**Supplementary Note: Sequential side-chain replacements in a 64-residue minibinder against a RidA family protein**

The target is a RidA family protein, with the sequence MERKPILDAKTIGPYSPAQKVGNFLFVSGQIGLNPTTGVLENKDIETETKQTLVNLLAILNSAGYDSGDVISTTVYLKDIGDFAAMNAVYASFFQQGNYPTRATVQVAALPKDARVEISAIAYRQHKR
The binder is a 64-residue minibinder, and its starting sequence is SEAYERGLQRMAEELVARYNALPGPSEEERRHARRFIYDVVRFNRALGVSPAETARTVAAQLVP

Modelled complex:
């Protein structure tokens, strides 16, 4: 078995969960799908954002990265009015003093009628 | 509370032990899973998520 990532095989289209190029990891946009049920965790934006970030974390960890290695994110919101609630959950995911760069934008639609999608770029420096 | 914190620590170590008992994962995959488990525990603690929900989150990601 050549490949045994923690979250491999859970894409819904013609794309990789992530691509590693040197020390960089490029992570495809994640939405809040529960990996067991295949359904969005969409009780509220906080729950959906949490699941989105857990899905992102699982890909990071499967490739040997963690949330502290994330240098850039893009956050896509269906409704910019969700910004404050999304942001509160987002802030808890990253360590204060080490937040990635970020863009947050409202979009017309997201896959599976999601309210939030987050993509990331990570960098792992292995000198210590 | 102390009980809450001890419960989270115990749950995290149980999840790590359960994953490590699986016959398929490599040593590297076990290290990555341990990191994931502790990262999820930290994230959910910051959000006030129960230990039971945290355990379900980890299981959904790590066990087919």
């Amino acid at each position: 078995m050549e490949r045994k990532p923690i979250l491999d095989a859970k894409t819904i289209g013609p794309y990789s969960p992530a691509q590693k190029v040197g020390n960089f990891l490029f992570v495809s946009g994640q939405i809040g799908l529960n990996p067991t049920t295949g359904v969005l965790e969409n009780k509220d934006i906080e729950t959906e954002t949490k699941q989105t970030l857990v899905n992102l974390l699982a890909i990071l960890n499967s490739a040997g990265y963690d949330s502290g290695d994330v240098i850039s994110t893009t956050v896509y919101l269906k409704d910019i009015g969700d910004f404050a609630a999304m942001n509160a959950v987002y802030a808890s995911f990253f360590q204060q003093g080490n937040y990635p760069t970020r863009a947050t934008v409202q979009v017309a639609a997201l896959p599976k009628d999601a309210r939030v999608e987050i993509s990331a770029i990570a960098y792992r420096q292995h000198k210590r | 509370s102390e009980a809450y914190e001890r419960g989270l620590q115990r749950m995290a170590e149980e999840l790590v032990a359960r994953y490590n008992a699986l016959p398929g994962p490599s040593e590297e995959e076990r290290r990555h899973a341990r990191r994931f488990i502790y990262d999820v525990v930290r994230f959910n603690r910051a959000l006030g998520v129960s230990p039971a929900e945290t355990a379900r989150t980890v299981a959904a990601q790590l066990v087919p």
All structures and effects below are computed, not measured: each effect comes from comparing the interface scores that a structure prediction model gives to two designs.

1. Given N44→E/Q61→H, the variant is expected to surpass the starting design in binding the target, and it becomes the best design so far. Position 44, on binder helix 2, only grazes target K50 as asparagine; as glutamate it lies against K50 and forms a salt bridge with it. Position 61, on helix 3, keeps its hydrogen bond to target N55 and its contacts with P35, V54 and A58, and now also rests on N55. Binder H32 loses its contacts with N61 and S62. The new charge pairing is a plausible source of the gain, but the two replacements are not separated.

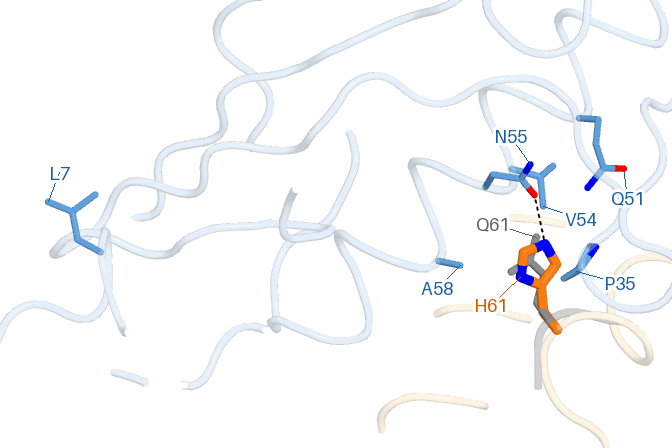
Close-up of Q61→H, with the old side chain in gray, the new one in orange and target residues L7, P35, Q51, V54, N55 and A58 in blue. Throughout, dashed lines are the polar contacts of just the one model drawn; the text goes by what most predictions agree on, which may be fewer bonds.

2. Change: D39→I/T57→I. Predicted effect on the binder's hold on the target: much looser, so neither replacement is kept. In the best design so far, D39 on helix 2 lies against target L57, while T57 on helix 3 touches V54 and hydrogen-bonds to K50. For the variant, the predicted placement is too uncertain for new contacts to be read. Isoleucine cannot make the side-chain hydrogen bond that threonine makes to K50, which may contribute, but the pair leaves each share of the loss open.

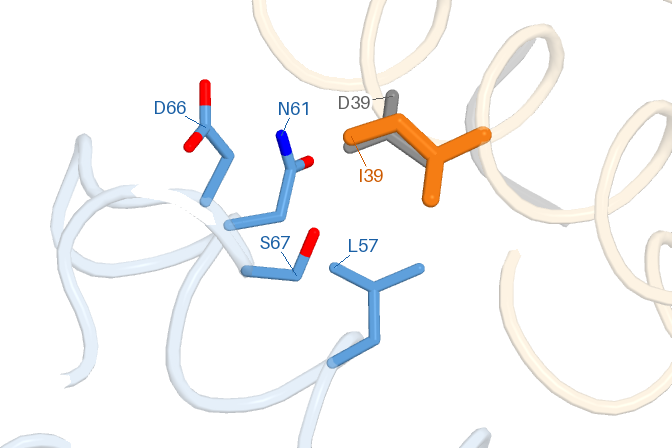
Close-up of D39→I, with target residues L57, N61, D66 and S67.

3. The predicted effect of R35→H/E44→W on binding is strongly unfavorable, and the best design so far stands. Both positions are on helix 2. R35 lies at the edge of target N61 and D66, and E44 holds the salt bridge to K50. The variant has no reliably placed interface, so its own contacts remain unknown. Tryptophan carries no charge to pair with K50, and histidine is at most a weak substitute for arginine near the acidic D66; lost charge pairing is a reasonable inference, though not one that can be assigned to either position alone.

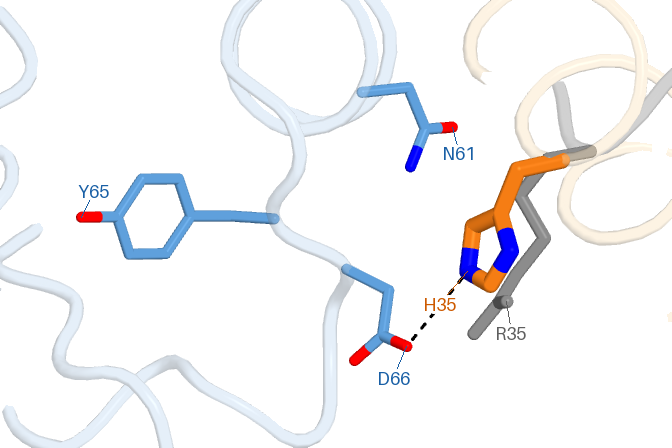
Close-up of R35→H, with target residues N61, Y65 and D66.

4. L47→V/A60→L in the binder, when compared with the best design so far, produces looser predicted binding, and is set aside. L47, on helix 2, covers target K50, V89 and S92; the shorter valine reaches only V89. A60, on helix 3, sits against P35, and leucine there extends to T36 as well. H61 gains a hydrogen bond to Q51 but leaves A58, and T57 loses its hydrogen bond to K50. The reduced cover from position 47 may outweigh the added contact at position 60, but the variant does not isolate either.

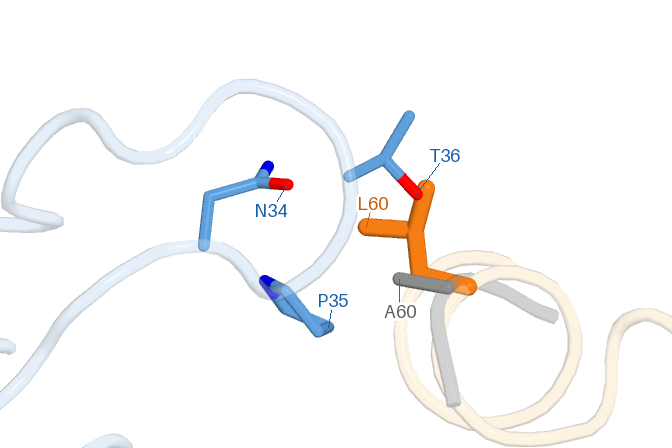
Close-up of A60→L, with target residues N34, P35 and T36.

5. Given F36→Y, the variant is expected to fall far short of the best design so far in binding the target, and phenylalanine stays. F36 is on helix 2, against target V54, L57, A58 and N61. Tyrosine keeps the last three and gains a backbone hydrogen bond to N61, but it loses V54, and T57 elsewhere loses its hydrogen bond to K50. Tyrosine differs from phenylalanine only by a polar hydroxyl, which probably fits poorly in this largely greasy setting.

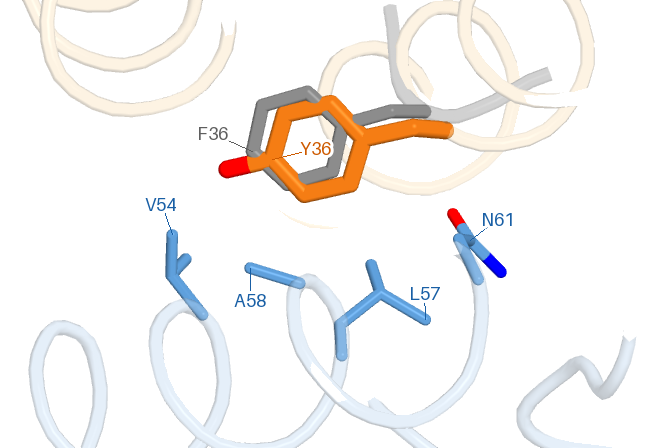
Close-up of F36→Y, with target residues V54, L57, A58 and N61.

6. Change: F36→L/F43→R. Predicted effect on the binder's hold on the target: much looser, and the best design so far is unchanged. Both phenylalanines are on helix 2. F36 covers V54, L57, A58 and N61 of the target, and F43 covers K50, L53, V54, V89, S92 and F93. The variant's placement is not predicted reliably, so no replacement contacts can be described. A positively charged arginine is a poor match for a greasy site that also contains the positively charged K50, a likely but unisolated part of the loss.

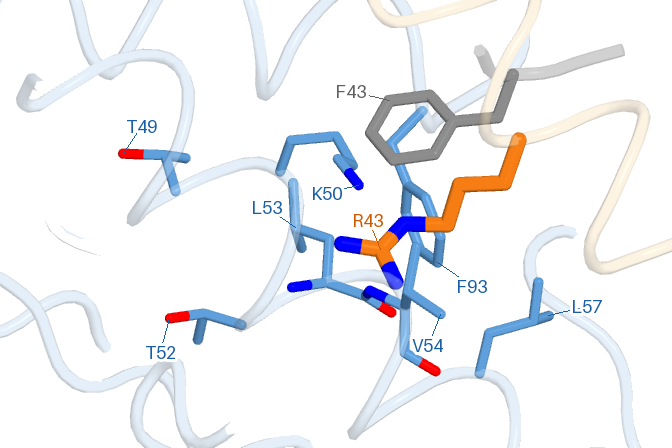
Close-up of F43→R, with the variant laid onto the earlier design's pose and target residues T49, K50, T52, L53, V54, L57 and F93.

7. The predicted effect of L47→H on binding is strongly unfavorable, and leucine remains at this position. On helix 2, L47 lies over target K50, V89 and S92. Histidine still touches V89 and forms a hydrogen bond to S92, but its contact with K50 disappears, as does the hydrogen bond from T57 to K50. One new polar contact seemingly does not repay the loss of a greasy side chain here.

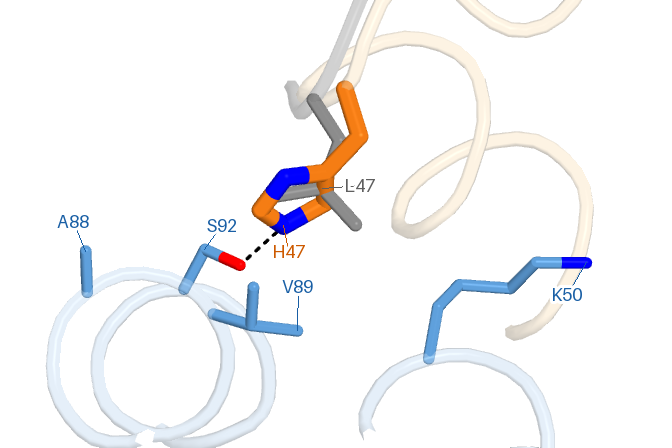
Close-up of L47→H, with target residues K50, A88, V89 and S92.

8. F43→W in the binder, when compared with the best design so far, produces looser predicted binding, and is not carried forward. Tryptophan keeps all of phenylalanine's neighbors on the target (K50, L53, V54, V89, S92 and F93) and adds hydrogen bonds to S92, including one to its backbone. H32 also gains contact with S62. Nearby, however, L47 no longer touches V89 or S92, and T57 loses its hydrogen bond to K50. The larger ring system probably fills the site at its neighbors' expense.

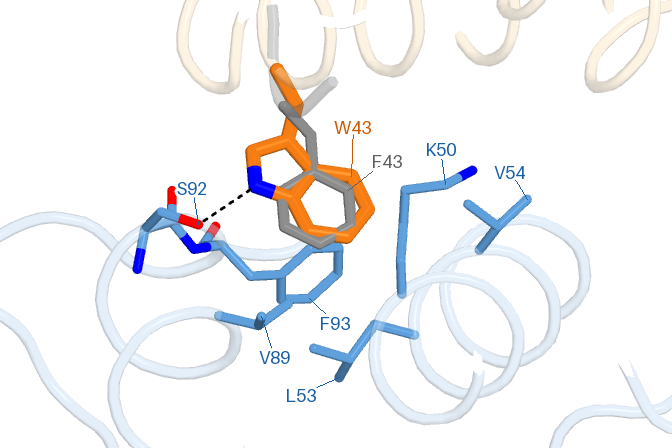
Close-up of F43→W, with target residues K50, L53, V54, V89, S92 and F93.

9. Given A60→V, the variant is expected to fall short of the best design so far in binding the target, so alanine stays. This helix 3 position faces target P35. Valine keeps that contact and adds a backbone hydrogen bond to T36, while H61, next to it, loses A58. The local contacts look no poorer overall, so they do not fully explain the result; valine's extra bulk in a close-fitting spot is one possible reason.

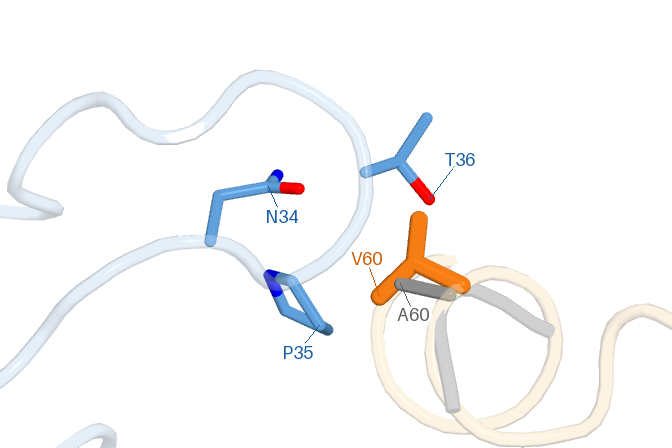
Close-up of A60→V, with target residues N34, P35 and T36.

10. Change: F43→V. Predicted effect on the binder's hold on the target: much looser, and phenylalanine is retained. Here the replacement stands alone, at the helix 2 position that touches K50, L53, V54, V89, S92 and F93 of the target. The variant yields no dependable placement, so valine's contacts cannot be listed. Valine is greasy but much smaller and has no aromatic ring, so it probably leaves much of this site unfilled.

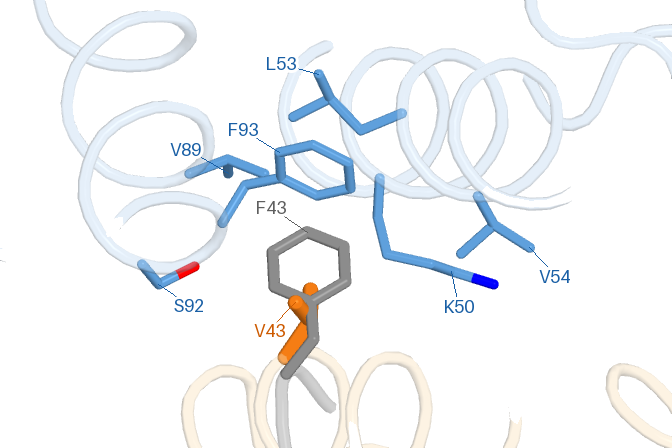
Close-up of F43→V, with target residues K50, L53, V54, V89, S92 and F93.

11. The predicted effect of L22→K on binding is favorable, and the variant becomes the best design so far. Position 22 is in a binder loop and has no steady contact with the target, either as leucine or as lysine. The visible change is elsewhere: H32 on helix 2 again hydrogen-bonds to the backbone of target N61 and rests against N61 and G64. How a loop replacement away from the target brings this about is not evident from the contacts.

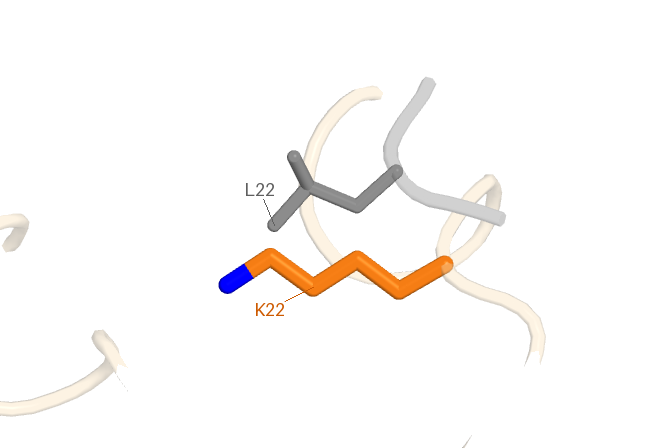
Close-up of L22→K, where no target residue is close enough to be drawn.

12. A46→V in the binder, when compared with the best design so far, produces much looser predicted binding, and is dropped. A46, on helix 2, merely brushes target S92, and valine does the same. The recorded loss is at H32, which gives up its hydrogen bond to the backbone of N61 and its contact with G64. Valine's added bulk may disturb how the helix settles on the target, but the contacts alone do not account for so large an effect.

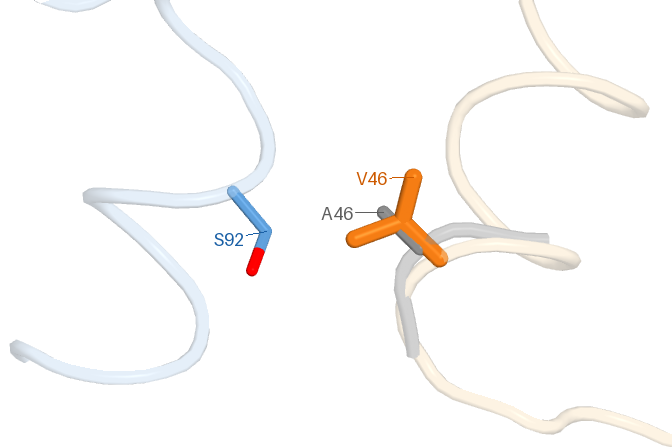
Close-up of A46→V, with target residue S92.

13. Given D39→I, now without a second replacement, the variant is expected to fall short of the best design so far in binding the target, and aspartate stays. Isoleucine keeps the contact with target L57 and adds one with D66. Around it, F36 loses V54 and its backbone hydrogen bond to N61, while H32 exchanges its packing against N61 for a backbone hydrogen bond. The larger side chain may gain its own contact by disturbing its neighbors.

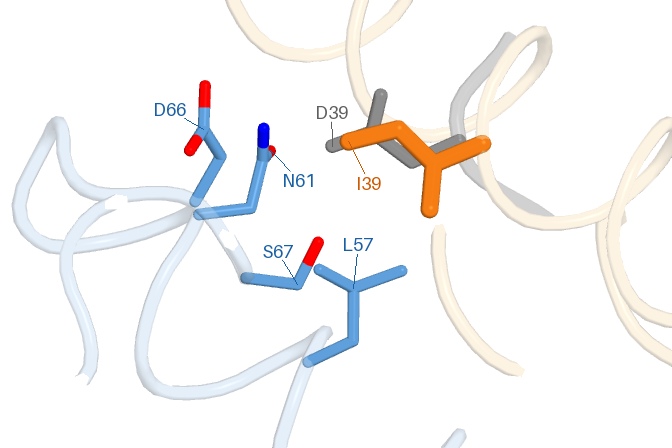
Close-up of D39→I, with target residues L57, N61, D66 and S67.

14. Change: R42→K. Predicted effect on the binder's hold on the target: neither tighter nor looser, to within a small margin, and arginine is kept. R42, on helix 2, lies at the fringe of target S67, S92 and F93, and lysine makes no steady contact at all. Both side chains are long and positively charged, and the contact given up is slight, which fits the near-equal result.

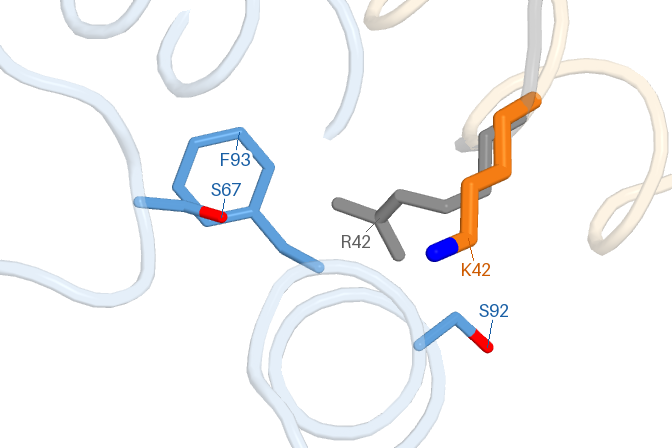
Close-up of R42→K, with target residues S67, S92 and F93.

15. The predicted effect of F36→L/A60→K on binding is strongly unfavorable, and neither replacement is adopted. At position 36, leucine touches only A58, giving up V54, L57, N61 and the backbone hydrogen bond to N61. At position 60, lysine reaches N34 and P35, forms a salt bridge with target E41 and hydrogen-bonds to Q51, but alanine's backbone hydrogen bond to T36 is gone. H32 also loses contacts. The new polar links evidently do not offset the losses in the prediction; the shrunken greasy contact at position 36 is a likely contributor.

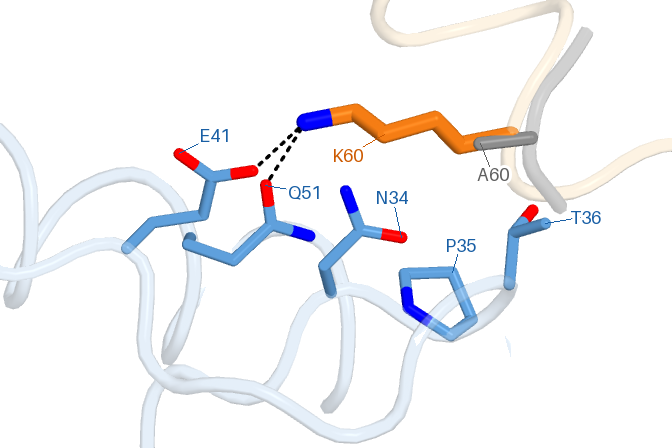
Close-up of A60→K, with target residues N34, P35, T36, E41 and Q51.

16. L47→Y/A60→T in the binder, when compared with the best design so far, produces much looser predicted binding, and is rejected. Tyrosine keeps leucine's contacts with target K50 and V89 and adds E46. Threonine still meets P35 but loses the backbone hydrogen bond to T36. Binder E53 gains a salt bridge with K50, whereas H32 and F36 both lose hydrogen bonds involving N61. Tyrosine's greater size may push the helix out of register with the target, though the pair prevents a firm assignment.

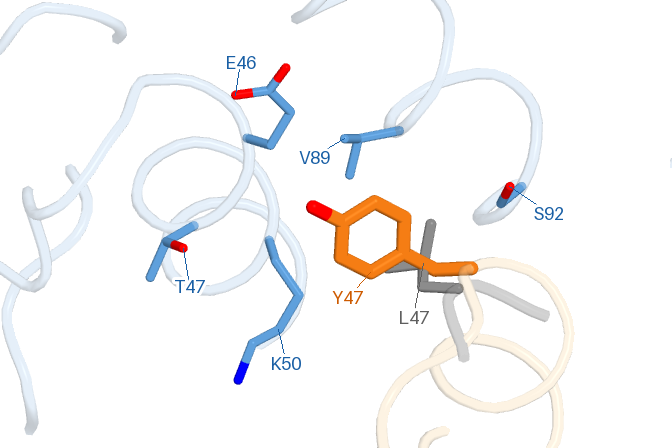
Close-up of L47→Y, with target residues E46, T47, K50, V89 and S92.

17. Given D39→Q, the variant is expected to fall short of the best design so far in binding the target, and aspartate again remains. Glutamine holds the same contact with target L57, but H32 loses its hydrogen bond to the backbone of N61 and its contact with G64, and T57 loses V54. Like isoleucine, glutamine is larger than aspartate, so crowding of the neighbors is a possible common cause.

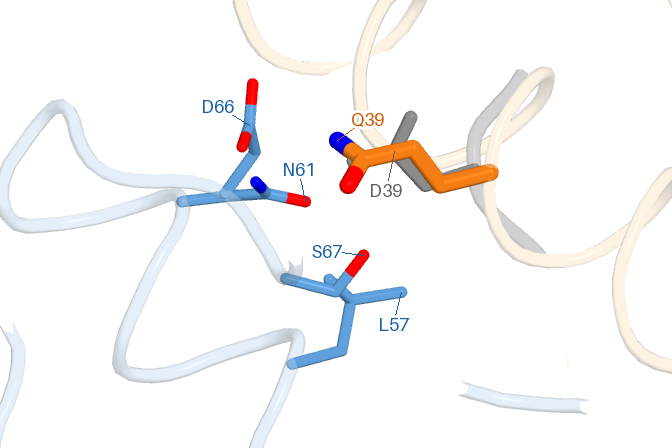
Close-up of D39→Q, with target residues L57, N61, D66 and S67.

18. Change: V63→F. Predicted effect on the binder's hold on the target: tighter, and the variant becomes the best design so far. Position 63 is in the loop near the binder's C-terminal end and has no steady contact with the target before or after the replacement. No contact change accompanies the gain, so its cause remains open.

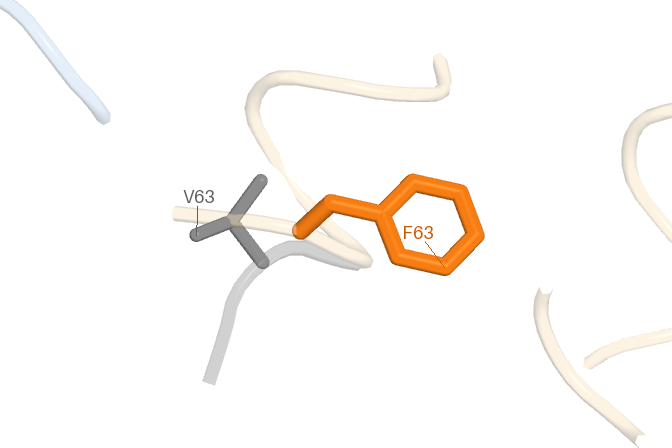
Close-up of V63→F, where no target residue is close enough to be drawn.

The V63→F variant is the best design overall, predicted to bind far more tightly than the starting design. It combines N44→E, Q61→H, L22→K and V63→F, and its sequence is SEAYERGLQRMAEELVARYNAKPGPSEEERRHARRFIYDVVRFERALGVSPAETARTVAAHLFP

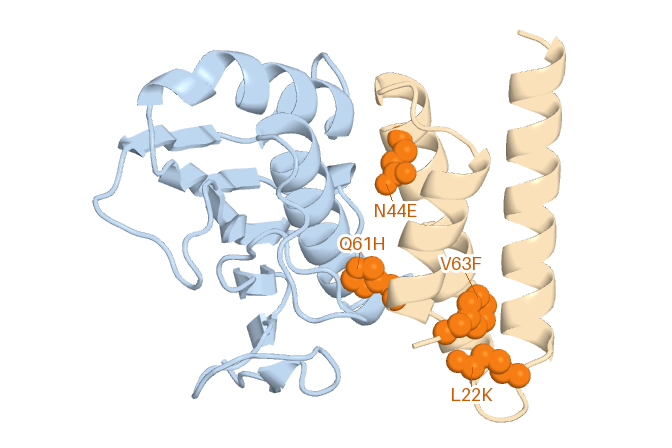
The whole final complex, with the target in pale blue, the binder in pale orange and the side chains that differ from the start as orange spheres.

What this target wants from a binder, as far as the predictions show, is a greasy helix face with well-placed polar partners. F43 is central: it fills the site formed by K50, L53, V54, V89, S92 and F93, and the predictions favor phenylalanine over the larger tryptophan and the smaller valine. F36 should also stay aromatic and without a hydroxyl; leucine fares badly there, but only alongside other replacements. L47 suits a greasy side chain of its own size: histidine alone is unfavorable, while valine and tyrosine are tested only in pairs.

Small residues are favored at positions 46 and 60. Valine is unfavorable at either, and the larger side chains tried at 60 appear only in losing pairs. D39 is best left as aspartate, although the contacts do not settle why. Around this core, E44 pairs with K50, R35 with D66, and H61 hydrogen-bonds to N55, while H32 bonds to the backbone of N61. These roles are consistent with the predictions but not individually proven. Position 42 accepts lysine or arginine. The gains at positions 22 and 63 suggest that residues away from the interface deserve testing too, even when contacts cannot explain them. What to avoid is bulk where the helices sit close, polar groups in place of greasy ones, and trust in a new hydrogen bond or salt bridge that costs the core its fit.